Student: What is the target?

Tutor: A DUF1566 domain-containing protein from Pseudomonadota, possibly just one domain of it. The site is mostly loops, with some helix and strand.

Student: The target sequence is MLPATSLRVPRLLLWSLLAGAPLHAQTATGAATPQLQLSADGSEVHDLRARLAWPRCLQGMQWRQQRCEGTPQRLSYREAQKLAQSLQQADGLRWRLPRAKELQRLRQQAAPGDEATLLPGVPGDWHWTGTAAVNAAAVNPYSYDQTGPARNRLAAQQAWAVDWATGRADGETGRANLLLVRLVRPLPAP

The starting minibinder is DLNFNFSEDQSPEELRRTIREMAEEMGVTLSDDEVEALYESVLEAIEDGLSDMIPAMLRKILEAAA

Backbone model:
Amino acid sequence: MLPATSLRVPRLLLWSLLAGAPLHAQTATGAATPQLQLSADGSEVHDLRARLAWPRCLQGMQWRQQRCEGTPQRLSYREAQKLAQSLQQADGLRWRLPRAKELQRLRQQAAPGDEATLLPGVPGDWHWTGTAAVNAAAVNPYSYDQTGPARNRLAAQQAWAVDWATGRADGETGRANLLLVRLVRPLPAP
Amino acid sequence: DLNFNFSEDQSPEELRRTIREMAEEMGVTLSDDEVEALYESVLEAIEDGLSDMIPAMLRKILEAAA
């Protein structure tokens, strides 16, 4: 005497147990950027294609214990230029403000999801660039021959900046503004 | 307002002429040295892919010079 309950195991139950794996795999594969390598002490990101070395920490922070400690410093354009000169004098490396395209490239290569890992603590805000300011010395090279203070009517009161939140550049930013700074240096030829 | 174009397609002479034309529209007569300084900035901005932003950059410089 068998009650004929032919309830087949529904194939649908096998699907609910297997759905979790794809999310973990996507997260793991999204962490690496093969074009950006870390320096031996982890303090720099090296772009081997562009031959550039970038500090992982914004100016005003320090690389310690595998992270950027402190608060980003905001500098005027003049202060940022003097900082690059000071670092060059201190370590003999060719520190400079990045070009707008170099900073935009770095932002793109740090891709959403990996930015906090590669460039810790970067605010979504304006950064100084070294893209072409008008060369005041080329316009008035003989200023000491004048009876009054030398004046160059094309002396730029502005410079190019890049917004880290959007990647847009602006060429009308007044030089007295206090912006974020990430200096860059060339990597030696291989 | 005139459409001022700064692109890689323009000759050095065309770029310099456009700089002078913008300045003249704004009542600024540039010396040759002034044109060369602006031209060098324009070239670097073009190299950085900022061609669309060059007119705004130049207008702000020339407004201060006027």

Tutor: Its second and third helices face target residues including R99, K101, L154 and W160. All structures and binding outcomes here are computed by a model rather than measured.

Student: What does I61V do in the binder's third helix?

Tutor: It is predicted to be neutral. The shorter valine still packs against target L154 and also meets V134. The parent sequence, our best so far, keeps I61.

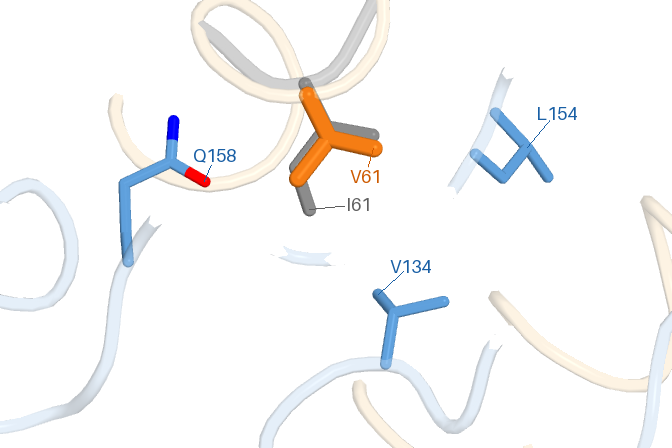
I61V near V134, L154 and Q158, with the old side chain gray, the new one orange and target residues blue. These views use one predicted model apiece and draw its polar contacts as dashes; the text counts only contacts that most of the models share.

Student: What about E44P with D48L, in helix 2?

Tutor: The pair scores far below the parent sequence, with no reliable pose. Both original acids form salt bridges with target R99. The edits remove those charges, and proline may also distort the helix.

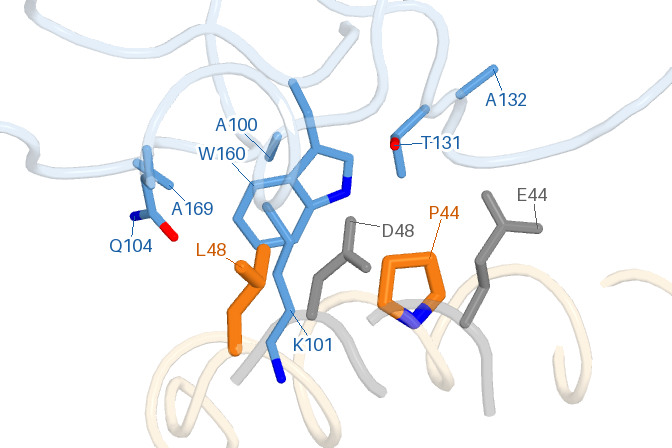
E44P and D48L beside target K101, T131 and A132.

Student: And L38K with K60R?

Tutor: Computed binding goes down sharply, leaving no dependable placement. Binder L38 rests on target L154, and K60 on Q158 and E172. Lysine may suit that leucine contact poorly, though either edit could be responsible.

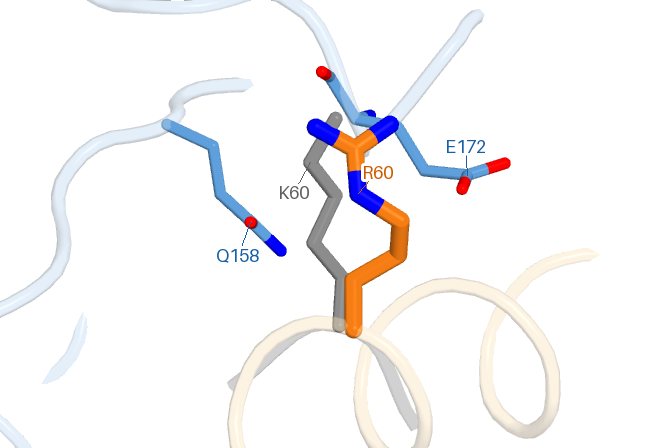
K60R overlaid on the earlier pose, near target Q158 and E172.

Student: How about E34I with L50F?

Tutor: They are predicted to destabilize the complex greatly, and the pose becomes uncertain. Isoleucine cannot keep E34's salt bridge to target R153, while phenylalanine might crowd L50's place against target W160 and A169.

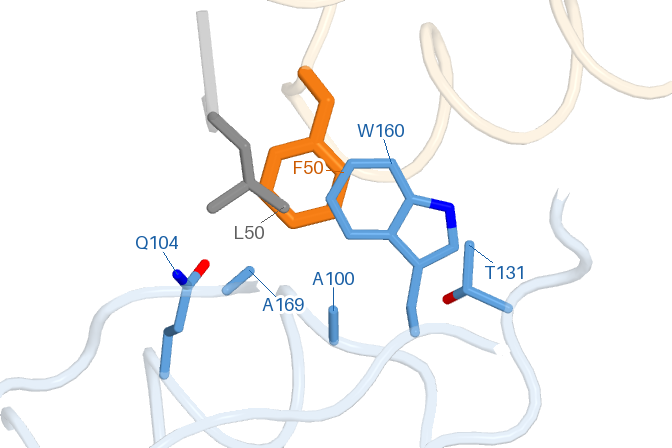
L50F near target A100, W160 and A169.

Student: What does S41L do?

Tutor: It is computed to be highly unfavorable, without a trustworthy pose. The helix 2 serine only grazes target A132, A133 and V134, so leucine may be too large beside that loop.

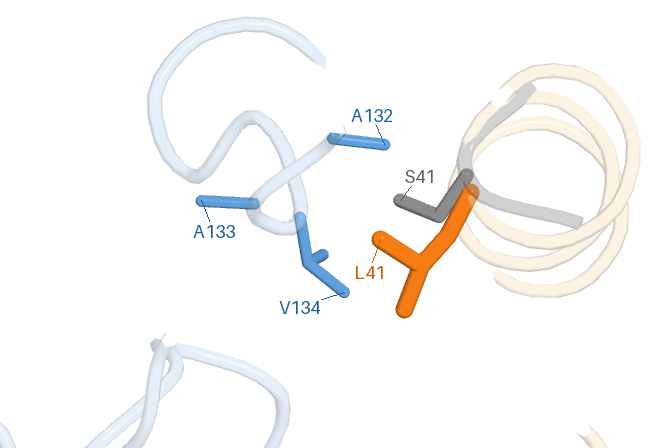
S41L superimposed on the earlier pose, beside target A132, A133 and V134.

Student: And A56L, in helix 3?

Tutor: It scores far below the parent sequence. Both side chains pack against target E172, so the contacts leave the drop unexplained.

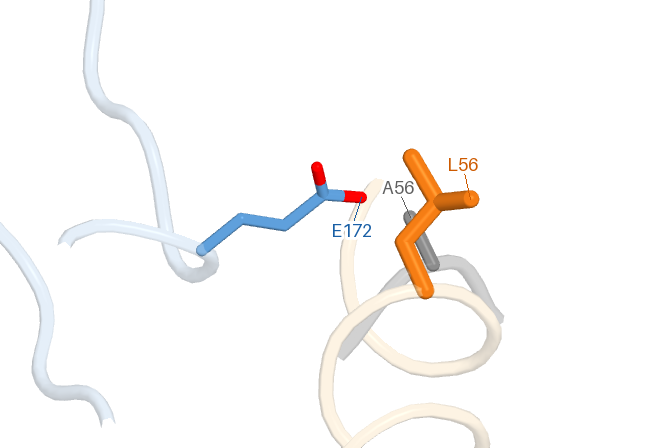
A56L next to target E172.

Student: What about E44A with D48M?

Tutor: They are predicted to be strongly deleterious, with no convincing pose. These nonpolar side chains cannot pair with target R99 or replace D48's hydrogen bond to T131. Failure without proline suggests that the polar contacts themselves matter.

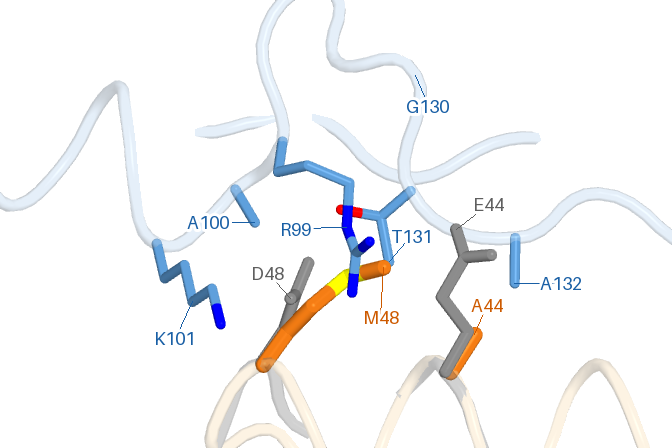
E44A and D48M overlaid on the earlier pose, near target R99, T131 and A132.

Student: And E44K with A65K?

Tutor: Computed binding falls steeply, and no clear pose emerges. Binder E44 faces target R99, and A65 lies against R153. Each lysine could therefore be repelled by an arginine.

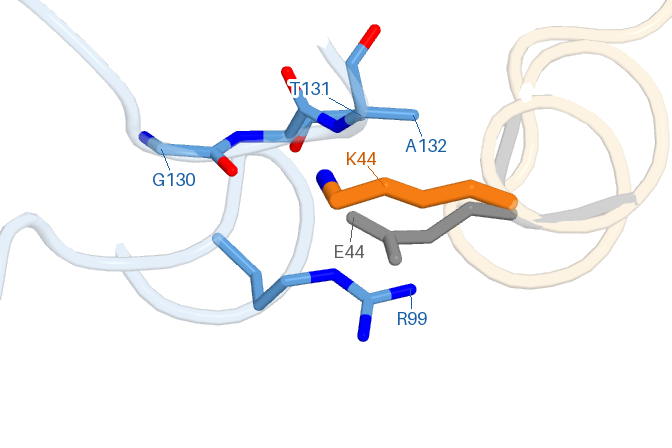
E44K laid onto the earlier pose, near target R99 and A132.

Student: What happens with L30K, in the loop before helix 2?

Tutor: It scores far lower, without a reliable placement. L30 only brushes target R153. Lysine might repel that arginine or disturb the binder's own packing.

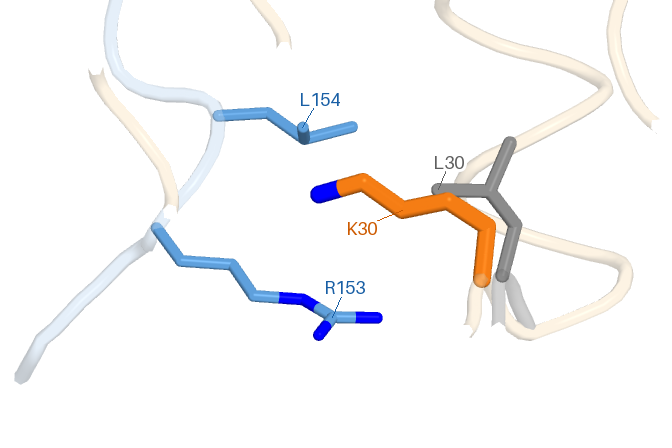
L30K overlaid on the earlier pose, beside target R153 and L154.

Student: And M53G, in helix 3?

Tutor: It is predicted to stabilize the complex greatly, and becomes the parent sequence. Methionine packs against target W160, whereas glycine hardly reaches it. Glycine usually weakens helices, but removing bulk here may let the binder settle better around the tryptophan.

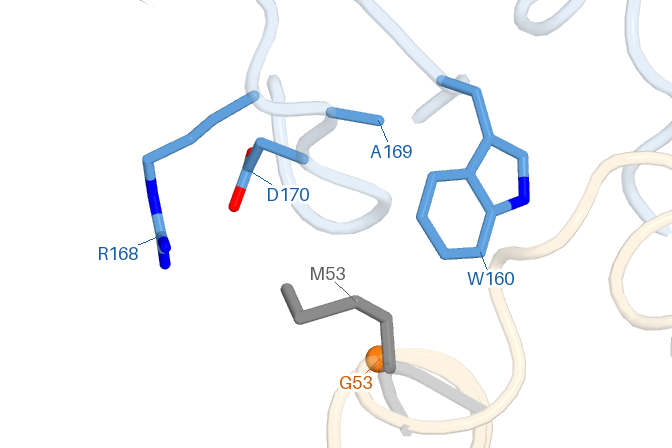
M53G near target W160 and A169.

Student: What do E34R and A65T do?

Tutor: Together they are predicted to be beneficial, and both carry forward. Position 34 trades its salt bridge with target R153 for hydrogen bonds to the backbone of R151 and R153, and adds packing on N152. Position 65 swaps packing on R153 for a hydrogen bond to the A155 backbone, while binder A64 gains contact with A155. These gains may outweigh losses elsewhere, including binder T29's bond to R153.

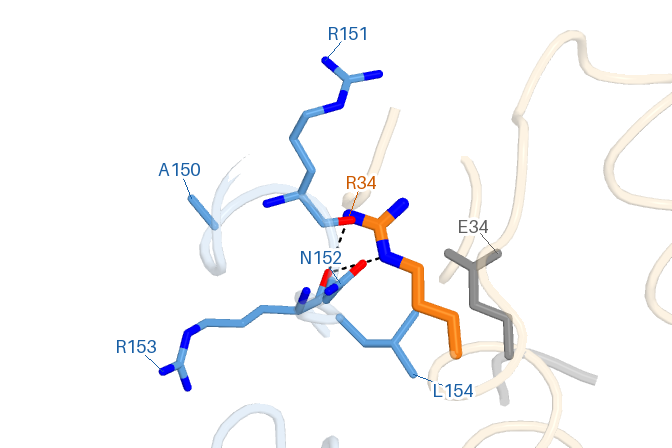
E34R beside target R151, N152 and R153.

Student: How about L38T with A45W, in helix 2?

Tutor: The pair scores far below the new parent sequence. Threonine largely gives up L38's packing on target L154. Tryptophan reaches target W160, where alanine only skims T131 and A132, but binder S41 and E44 lose their hydrogen bonds to the A132 backbone. The large ring may push the helix off that loop.

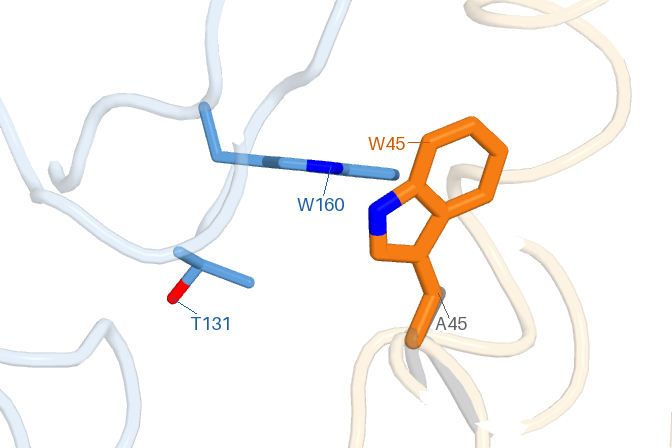
A45W near target T131 and W160, with the old binder laid onto the new pose.

Student: And D33P with E44T?

Tutor: They are computed to be very unfavorable. Position 33 touches target N140 either way, though proline could strain helix 2. Threonine packs on target T131 instead of A132, perhaps too short to make E44's hydrogen bond. Binder S41 loses its hold on A132 as well.

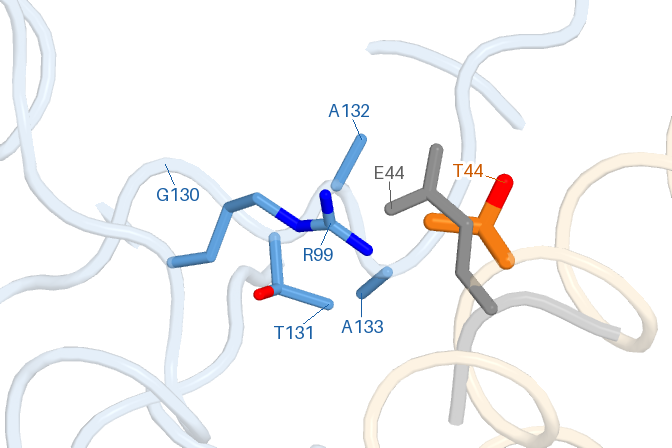
E44T near target R99, T131 and A132.

Student: What about L30I with R34V?

Tutor: Computed binding goes up, and both edits join the parent sequence. I30 brushes target R151, where leucine has no steady contact. V34 gives up arginine's backbone hydrogen bonds and L154 contact, and packs against target V139 and N152. A compact nonpolar group may suit this spot, though neither edit is tested alone.

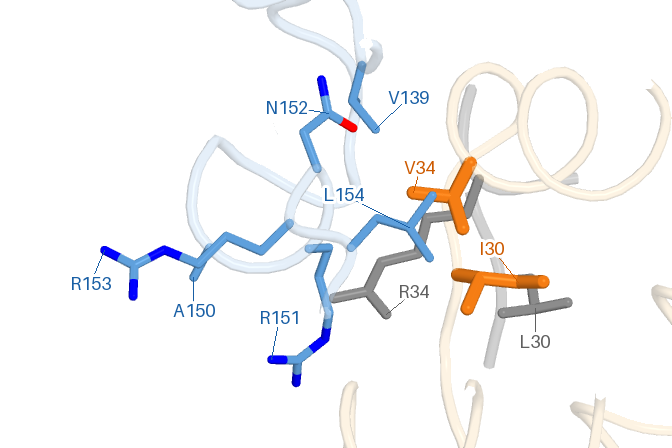
L30I and R34V near target V139, R151 and N152.

Student: And A37G with D48E?

Tutor: They are predicted to destabilize the complex considerably. Position 37 touches the target only lightly before and after. E48 keeps aspartate's contacts and adds a hydrogen bond to the target K101 backbone, but the pose shifts. Binder S31 and V34 lose target N152, and S41 loses its bond to A132. The longer acid or a more flexible helix could be the cause.

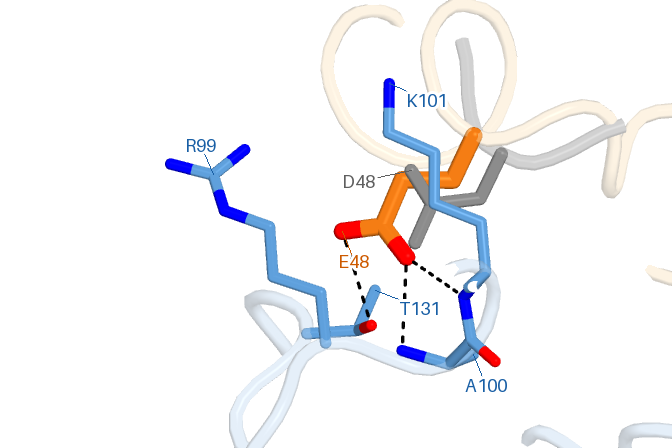
D48E among target R99, A100, K101 and T131.

Student: What about A45S with G53A?

Tutor: They score far below the parent sequence, with no dependable pose. Both original residues lightly touch target W160, and A45 also skims T131 and A132. Even small additions may crowd this area, though their effects cannot be separated.

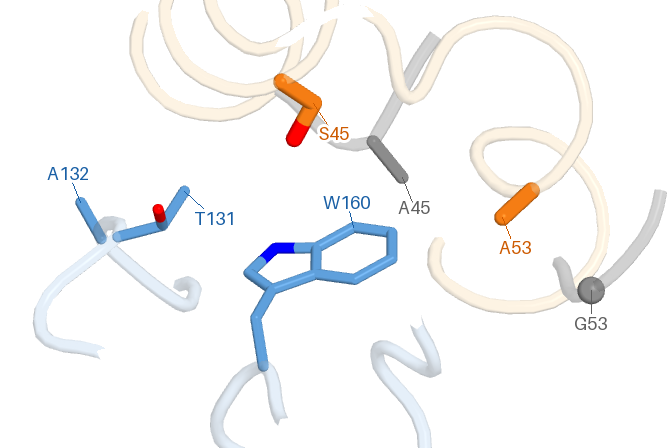
A45S and G53A near target T131, A132 and W160.

Student: Which design comes out best?

Tutor: The one carrying L30I, E34V, M53G and A65T. It scores far above the start, with a confidently predicted interface.

Its sequence is DLNFNFSEDQSPEELRRTIREMAEEMGVTISDDVVEALYESVLEAIEDGLSDGIPAMLRKILEATA

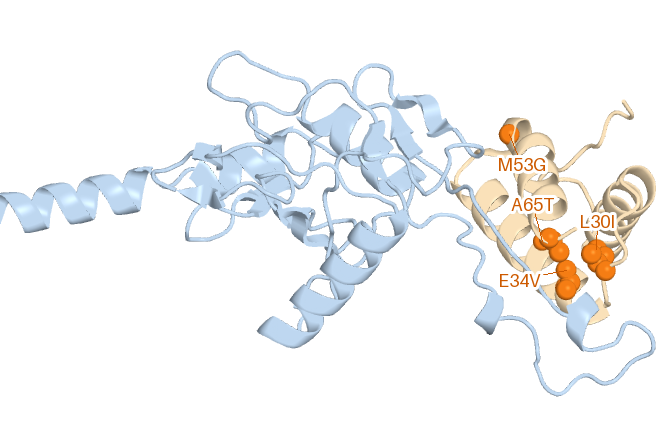
The final complex, with the target pale blue, the binder pale orange and side chains that differ from the start as orange spheres.

Student: So what does this target want from a binder?

Tutor: The predictions favor acids at binder 47 and 48 facing target R99 and K101, with S41 and E44 hydrogen bonding to the A132 backbone. Nonpolar binder residues supply packing: L50 and M57 on W160, L38 on L154, and V34 on V139 and N152. Binder S31 and T65 add hydrogen bonds to N152 and the A155 backbone, while K60 lies against Q158 and E172.

Glycine at binder 53 is the clearest single predicted gain. Avoid leucine at 41 or 56 and lysine at 30. On the weaker evidence of paired edits, also avoid replacing E44 or D48, enlarging A45, or making L38 polar.